The surface covered by this antibody Fv lies on FAD synthase (ribL) from Halorubrum lacusprofundi. It takes in a short helix and the loop after it, the amino terminus, and neighboring loop and strand residues, many of them charged.

Target sequence: MTRVVAQGTFDLLHPGHVHYLEDAATYGDELHAIVARRTNVTHKPAPILCAEQRRDMVAALTAVDEAHLGHPEDVFVPIQRLDPDVIVLGFDQHHDEADIAAALAERGIDCRVERASGRDPRYEDELLSSGDIVDRILKQRGSDCDGAREGQR

Starting design: VH: EVQLVQSGAEVKKPGESLKISCKGSGYSFTTYWIGWVRQMPGKGLEWMGFIFPADSDTRYSPSFQGQVTISADKSISTAYLQWSSLKASDTAMYYCAKPWRWNDHYPFDYWGQGTLVTVSS VL: DIVMTQSPDSLAVSLGERATINCKSSKSILSSDQNKNYLAWYQQKPGQPPKLLIYWASTLESGVPDRFSGSGSGTDFTLTISSLQAEDVAVYYCQQYYRLPHTFGQGTKVEIK

Predicted complex (target, then binder):
Amino acid sequence: MTRVVAQGTFDLLHPGHVHYLEDAATYGDELHAIVARRTNVTHKPAPILCAEQRRDMVAALTAVDEAHLGHPEDVFVPIQRLDPDVIVLGFDQHHDEADIAAALAERGIDCRVERASGRDPRYEDELLSSGDIVDRILKQRGSDCDGAREGQR
Amino acid sequence: EVQLVQSGAEVKKPGESLKISCKGSGYSFTTYWIGWVRQMPGKGLEWMGFIFPADSDTRYSPSFQGQVTISADKSISTAYLQWSSLKASDTAMYYCAKPWRWNDHYPFDYWGQGTLVTVSS
Amino acid sequence: DIVMTQSPDSLAVSLGERATINCKSSKSILSSDQNKNYLAWYQQKPGQPPKLLIYWASTLESGVPDRFSGSGSGTDFTLTISSLQAEDVAVYYCQQYYRLPHTFGQGTKVEIK
Repeated sequence: MTRVVAQGTFDLLHPGHVHYLEDAATYGDELHAIVARRTNVTHKPAPILCAEQRRDMVAALTAVDEAHLGHPEDVFVPIQRLDPDVIVLGFDQHHDEADIAAALAERGIDCRVERASGRDPRYEDELLSSGDIVDRILKQRGSDCDGAREGQR
Repeated sequence: EVQLVQSGAEVKKPGESLKISCKGSGYSFTTYWIGWVRQMPGKGLEWMGFIFPADSDTRYSPSFQGQVTISADKSISTAYLQWSSLKASDTAMYYCAKPWRWNDHYPFDYWGQGTLVTVSS
Repeated sequence: DIVMTQSPDSLAVSLGERATINCKSSKSILSSDQNKNYLAWYQQKPGQPPKLLIYWASTLESGVPDRFSGSGSGTDFTLTISSLQAEDVAVYYCQQYYRLPHTFGQGTKVEIK
């Protein structure tokens, strides 16, 4: 049984997340997704949704066999527990495949590291990042102090 | 050098609570599943569940879900099996056991000596 | 749940003769891409905890005598003791560890005839 691990924040789900997980699933028989805890998201804005909700939403995706919470202190704990054959990085994740593979090998995890393909927009007004969704929400609904535009949308 | 040492035999009455223990030594306790197996008198082995102590990920057999609590204390390398209200049908030998790999697709290569629990009116 | 069924429930064999124990799973426990059967055999002597004998259906655990062997694939598995010794009197259990819960067979008691 080939076990695949994917990981990410998976805040506001969008088609980029779905593509990533579907592409990751093609590498093996079981796809396990690790949902990062807020404490481990330090290089970008904190997620909007709590980790448990993000995990539950990811678990509902057809491509995902099981979703897991990340460890609050050591991101390698759930990876070690799962002992995957393949880890698939997201298309634009900043990690170096060789560096990840080396860190895993130091922990006795013999695992291939791959990177998922990107997803091109398929629709004119499609949003492919959680940040873009947040920006759209703020632009459309972001301030009552500026006076709501009555009868306009 | 790997050892799993269980707490001593227990004689209890129905309705009482109980917590039995399994102390692991000679290996990295937190990074291996540790499981519990029941053997009723004259009967076979039953997989109850296991815990990964590093993050407390716990899995139960459906037959035992809600009937017992499996837990661990990393600071003293000890796993626990706990009942809130014992029944006479809980009379059994209880073993702890561990696999030699950290994932959940390995059998048990080390076993504790067993804890006999007797529940009688 | 994957149900494991052993046969026979008990077996009496003369010293030095062959003992054969069967185990059947209700679903395949073969990982076809890794070509591994997720099956273990345990020996439990009276008053002792179980001891791992065989894993991956046919791989002997370190220190286990070579008179023990395992075979089979998919759903049908066999433990063979080629020449029964007095110390082999025990109950033998199969276990699948392919999917949770990791179920055991009901056991086979081996006695000397």

All structures and outcomes described here are computed, and none has been measured in an experiment. Residues are numbered sequentially along each chain, not by an antibody scheme. Binder residues are marked heavy-chain or light-chain, and all others are the target's. Each step makes a swap in the baseline, the best design so far, and is compared with it.

Q: What does heavy-chain p.Trp102Leu, in CDR-H3, do to the starting design?

A: It is predicted to be harmful. The tryptophan rests against the target's helix residue Gln80 and loop residue Gly108, whereas with leucine the binder cannot be placed reliably. A smaller, branched side chain may cover this patch poorly. Tryptophan stays.

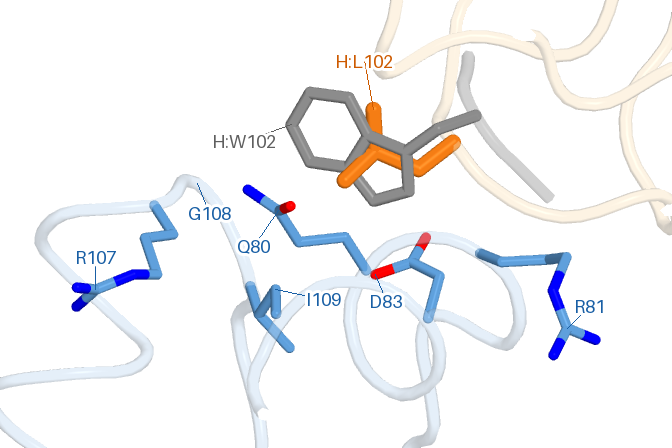
Heavy-chain p.Trp102Leu is shown with the old side chain gray, the new one orange, and target residues, including Gln80 and Gly108, blue. Here and below, any dashes link polar atoms that lie close in one sampled model; the discussion ignores those that don't recur across predictions.

Q: How does heavy-chain p.Trp102Met compare with the baseline?

A: This swap is predicted to be neutral. Methionine keeps the contacts with Gln80 and Gly108, suggesting that a flexible nonpolar chain can stand in for the ring. Heavy-chain Phe52 replaces heavy-chain Thr31 against Gln80, and light-chain Arg99 loses its salt bridge to Glu30. The baseline is unchanged.

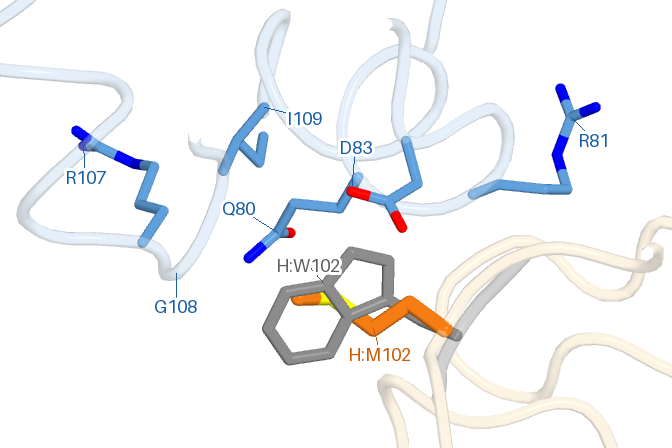
Heavy-chain p.Trp102Met appears beside target Gln80, Asp83 and Gly108.

Q: What follows from heavy-chain p.Trp102Gln?

A: The calculation strongly disfavors it. The packing on Gln80 and Gly108 gives way to a complex too uncertain to interpret. Glutamine is about as long as methionine, so its polar amide is a likelier cause than its size. The swap is dropped.

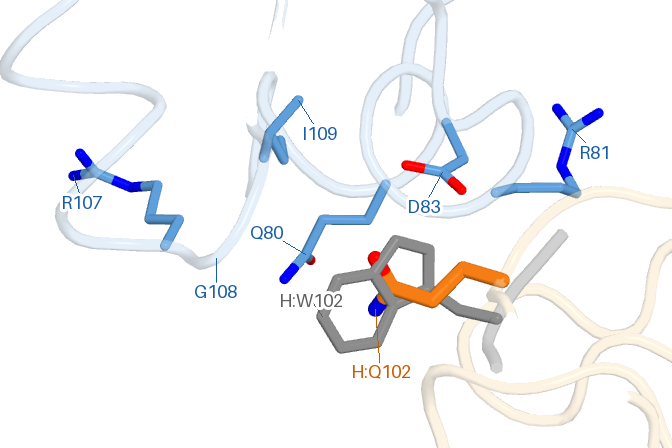
Target Gln80, Arg107 and Gly108 are drawn around heavy-chain p.Trp102Gln.

Q: How does heavy-chain p.Trp102Phe fare?

A: It is predicted to improve binding. Phenylalanine retains the contacts with Gln80 and Gly108 and also lies against Asp83. Its compact, flat ring may fit between the helix and the loops better than the larger indole does. This design becomes the baseline.

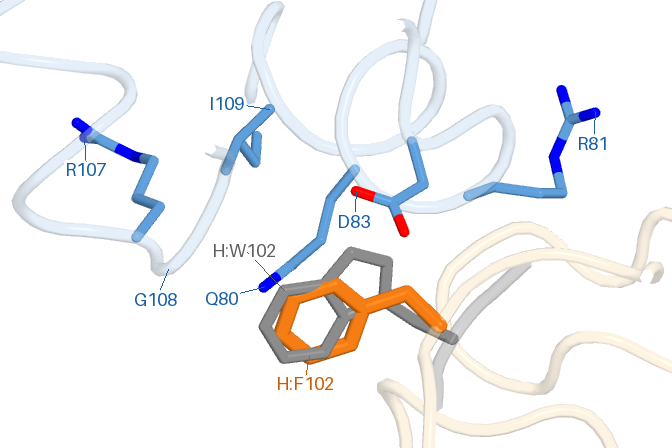
Heavy-chain p.Trp102Phe is shown with target Gln80, Asp83 and Gly108.

Q: In CDR-H1, what is the effect of heavy-chain p.Thr31Leu?

A: Affinity is expected to stay about the same. Threonine sits against Gln80, which leucine only grazes, and heavy-chain Phe102 also loses contact with that residue. Meanwhile, light-chain Asp33 gains a hydrogen bond to the Thr2 backbone, and light-chain Gln34 gains one to Asp85. These changes may offset each other, and threonine stays.

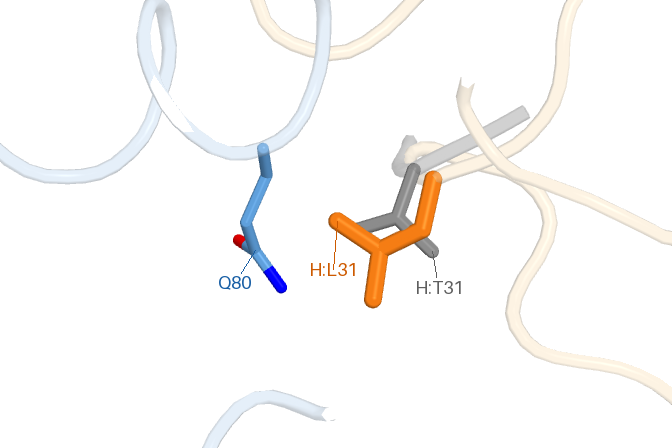
Heavy-chain p.Thr31Leu is drawn with target Gln80.

Q: Back in CDR-H3, what happens with heavy-chain p.His105Trp?

A: It is predicted to be highly deleterious. Histidine touches Met1 and hydrogen-bonds to Arg3, but tryptophan yields no dependable binding arrangement. The bulky, rigid indole may not fit this polar spot by the amino terminus. The baseline stands.

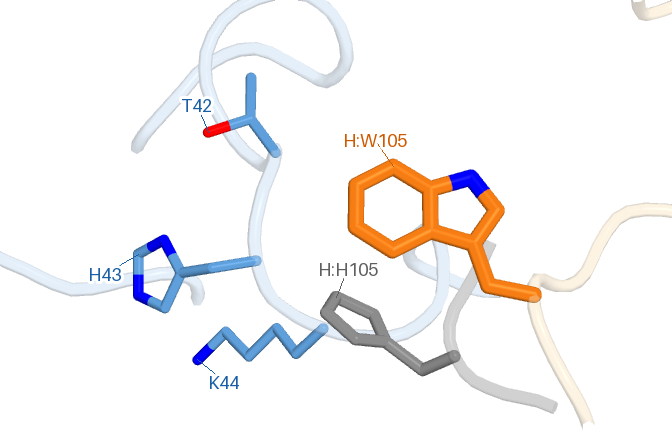
Heavy-chain p.His105Trp is shown with target Thr42, His43 and Lys44, the old binder overlaid on the new pose.

Q: What does heavy-chain p.His105Arg do?

A: It is expected to enhance affinity. The local contacts do not explain why: arginine gives up the histidine's interactions and brings a positive charge close to Arg3. The gain may arise elsewhere, since light-chain Asp33 now rests on Met1 and hydrogen-bonds to the backbones of Met1 and Thr2. Arginine joins heavy-chain Phe102 in the baseline.

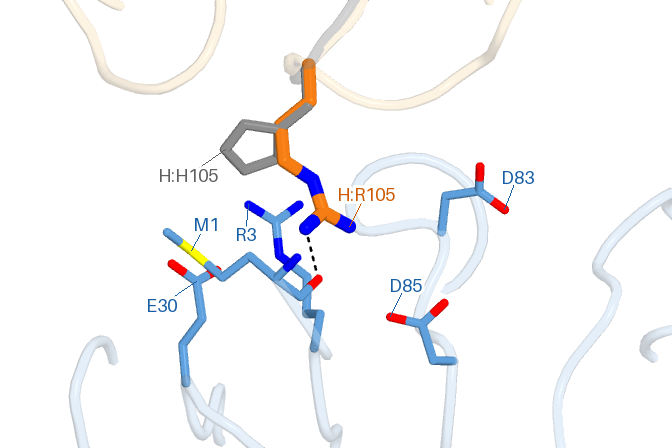
Heavy-chain p.His105Arg appears among target Met1, Arg3, Glu30, Asp83 and Asp85.

Q: On this baseline, how does heavy-chain p.Phe102Gln fare?

A: A large reduction in affinity is expected. The ring lies against Gln80, Asp83 and Gly108, while glutamine merely brushes Gln80, Arg81, Arg107 and Gly108. Heavy-chain Thr31 also leaves Gln80, and light-chain Asp33 leaves Met1. Hydrogen bonds form from the heavy-chain Ala54 backbone to His71 and from heavy-chain Arg105 to the Asp83 backbone, but apparently cannot replace the lost packing. Phenylalanine stays.

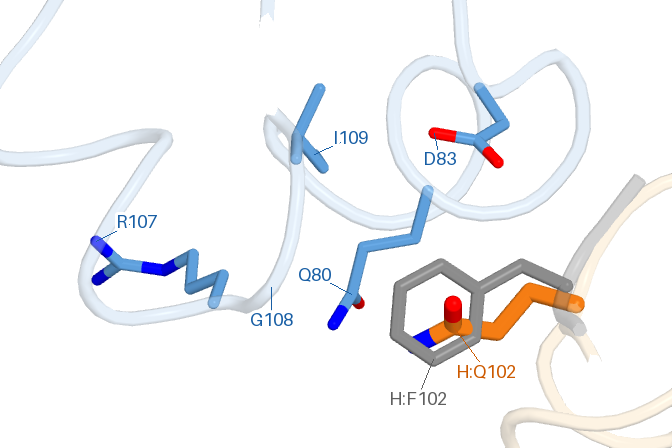
Heavy-chain p.Phe102Gln is drawn with target Gln80, Asp83, Arg107 and Gly108.

Q: One position along the loop, what comes of heavy-chain p.Asn103Tyr?

A: It is predicted to impair binding severely. Asparagine touches Asp83 and hydrogen-bonds to it, whereas the tyrosine variant has no trustworthy placement on the target. There may be too little room for a ring here. The swap is set aside.

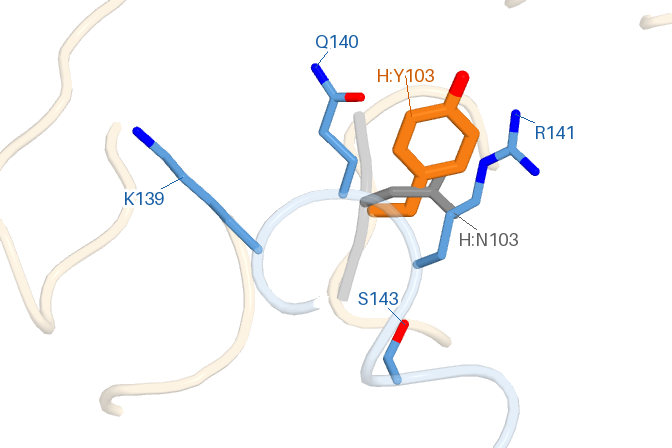
Heavy-chain p.Asn103Tyr is shown with target Lys139, Gln140, Arg141 and Ser143, the old binder overlaid on the new pose.

Q: What is the effect of heavy-chain p.Asn103Ala?

A: This step is predicted to be harmless. Alanine still touches Asp83 without the hydrogen bond, suggesting that the bond is dispensable or compensated. Heavy-chain Arg105 gains contact with Arg3 and a hydrogen bond to the Asp83 backbone, and the heavy-chain Ala54 backbone bonds to His71. In exchange, heavy-chain Phe102 parts from Asp83 and light-chain Asp33 from Met1. The baseline does not change.

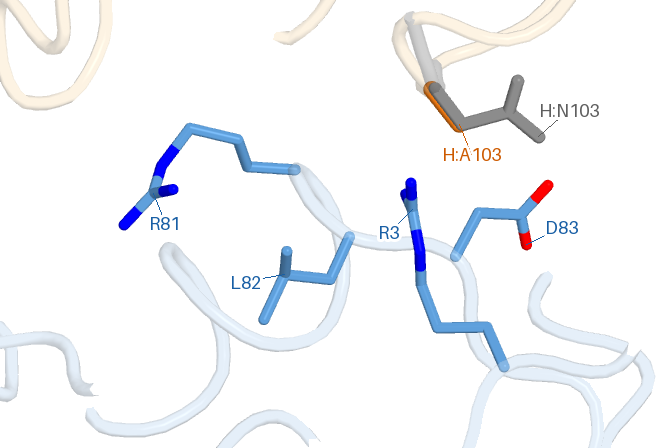
Target Arg3, Arg81, Leu82 and Asp83 are drawn around heavy-chain p.Asn103Ala.

Q: How does heavy-chain p.Asn103Gly compare?

A: The calculation favors it. The side-chain contacts with Asp83 give way to a hydrogen bond between the glycine backbone and the Gln80 backbone. With no side chain and more conformational freedom, glycine may let the loop settle closer to the helix.

Heavy-chain Trp33 also gains a hydrogen bond to the Arg81 backbone, heavy-chain Phe52 meets Gln80, and the heavy-chain Ala54 backbone bonds to His71. Heavy-chain Thr31 loses Gln80, and light-chain Asp33 loses Met1. Glycine is carried into the baseline.

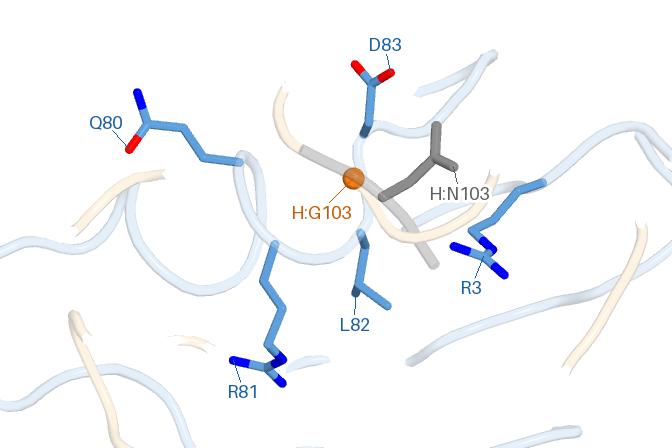
Heavy-chain p.Asn103Gly appears beside target Gln80, Arg81, Leu82 and Asp83.

Q: What happens with heavy-chain p.Arg105Asp?

A: It is predicted to be very harmful. In the current baseline, arginine forms a salt bridge with Asp85, hydrogen-bonds to the backbones of Met1 and Asp83, and lies against Met1 and Arg3 despite the latter's like charge. Aspartate loses all of this and puts a negative charge near Asp83, which probably repels it.

The hydrogen bonds from heavy-chain Trp33 to Arg81 and heavy-chain Gly103 to Gln80 also disappear. Heavy-chain Arg101 gains packing against Asp83 and light-chain Arg99 pairs with Glu30, evidently without making up the loss. Arginine stays.

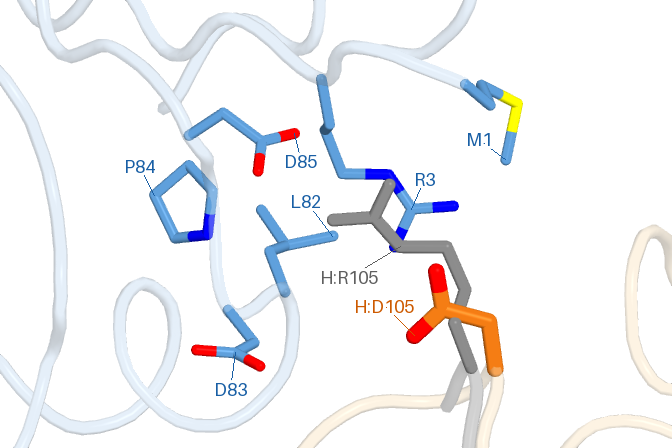
Heavy-chain p.Arg105Asp is shown with target Met1, Arg3, Asp83 and Asp85.

Q: Also in CDR-H3, what does heavy-chain p.Arg101Lys do?

A: Its predicted effect is neutral. Lysine keeps the hydrogen bond to the Gly108 backbone but loses the salt bridge with Asp83, so that bridge seems not to be essential. New contacts may compensate: heavy-chain Phe102 reaches Arg107, light-chain Tyr98 hydrogen-bonds to the Met1 backbone, and light-chain Arg99 takes over from heavy-chain Arg105 in packing against Met1. The baseline keeps arginine.

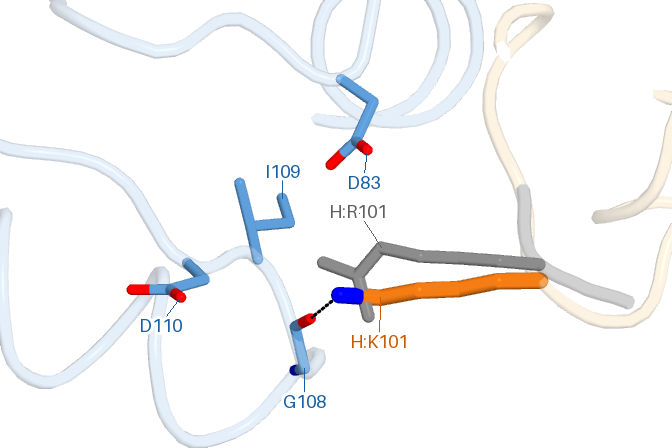
Heavy-chain p.Arg101Lys is drawn with target Asp83, Gly108, Ile109 and Asp110.

Q: What follows from heavy-chain p.Gly103Trp?

A: It is strongly disfavored by the calculation. Glycine makes a backbone hydrogen bond with Gln80, while tryptophan leaves the binder's position unresolved. As with tyrosine, crowding is a plausible cause. Glycine stays.

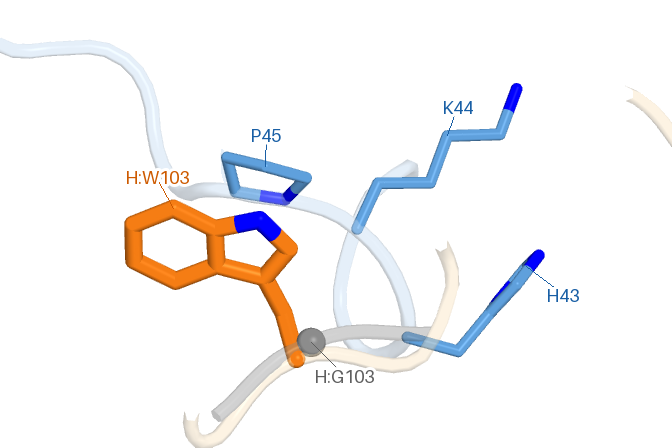
Heavy-chain p.Gly103Trp is shown with target His43, Lys44 and Pro45, the old binder overlaid on the new pose.

The best design of the series carries heavy-chain p.Trp102Phe + p.Asn103Gly + p.His105Arg. The calculation favors it over the start by a wide margin, and its interface is modelled with confidence.

Final design: VH: EVQLVQSGAEVKKPGESLKISCKGSGYSFTTYWIGWVRQMPGKGLEWMGFIFPADSDTRYSPSFQGQVTISADKSISTAYLQWSSLKASDTAMYYCAKPWRFGDRYPFDYWGQGTLVTVSS VL: DIVMTQSPDSLAVSLGERATINCKSSKSILSSDQNKNYLAWYQQKPGQPPKLLIYWASTLESGVPDRFSGSGSGTDFTLTISSLQAEDVAVYYCQQYYRLPHTFGQGTKVEIK

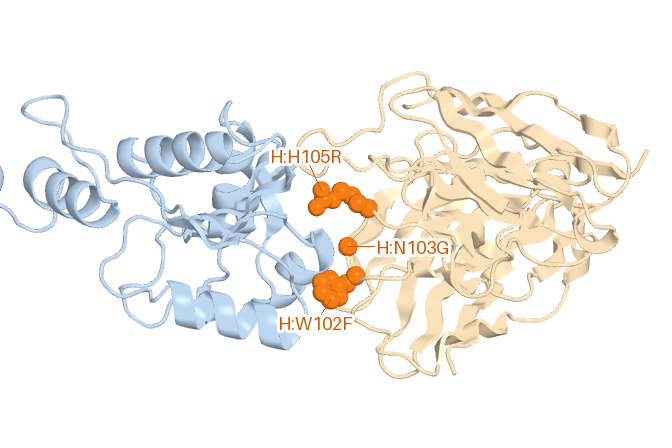
The whole final complex shows the target in pale blue and the binder in pale orange, with side chains that differ from the start as orange spheres.

Against this target, the predictions favor a CDR-H3 fitted closely to the stretch from Gln80 to Asp85. Heavy-chain position 102 does best with phenylalanine, which in the final model lies against Gln80, Asp83, Gly108 and Ile109, while tryptophan and methionine are workable. Heavy-chain position 103 favors glycine and tolerates alanine or asparagine. Heavy-chain position 105 favors arginine, whose long, positive side chain can reach Asp85 and nearby backbone. Heavy-chain position 101 accepts arginine or lysine, and heavy-chain position 31 accepts threonine or leucine.

Around this core, heavy-chain Trp33 and Phe52 lie against Arg81, and heavy-chain Asp55 and Asp57 pair with its charge. Heavy-chain Arg59 pairs with Glu66 and heavy-chain Asp104 with Arg3, heavy-chain Tyr106 hydrogen-bonds to Asp83, and light-chain residues hold Met1, Thr2 and Asp85. No swap tests these positions, so their individual worth is unknown.

In the heavy chain, the predictions advise against leucine and especially glutamine at 102, large aromatic side chains at 103, and tryptophan or aspartate at 105.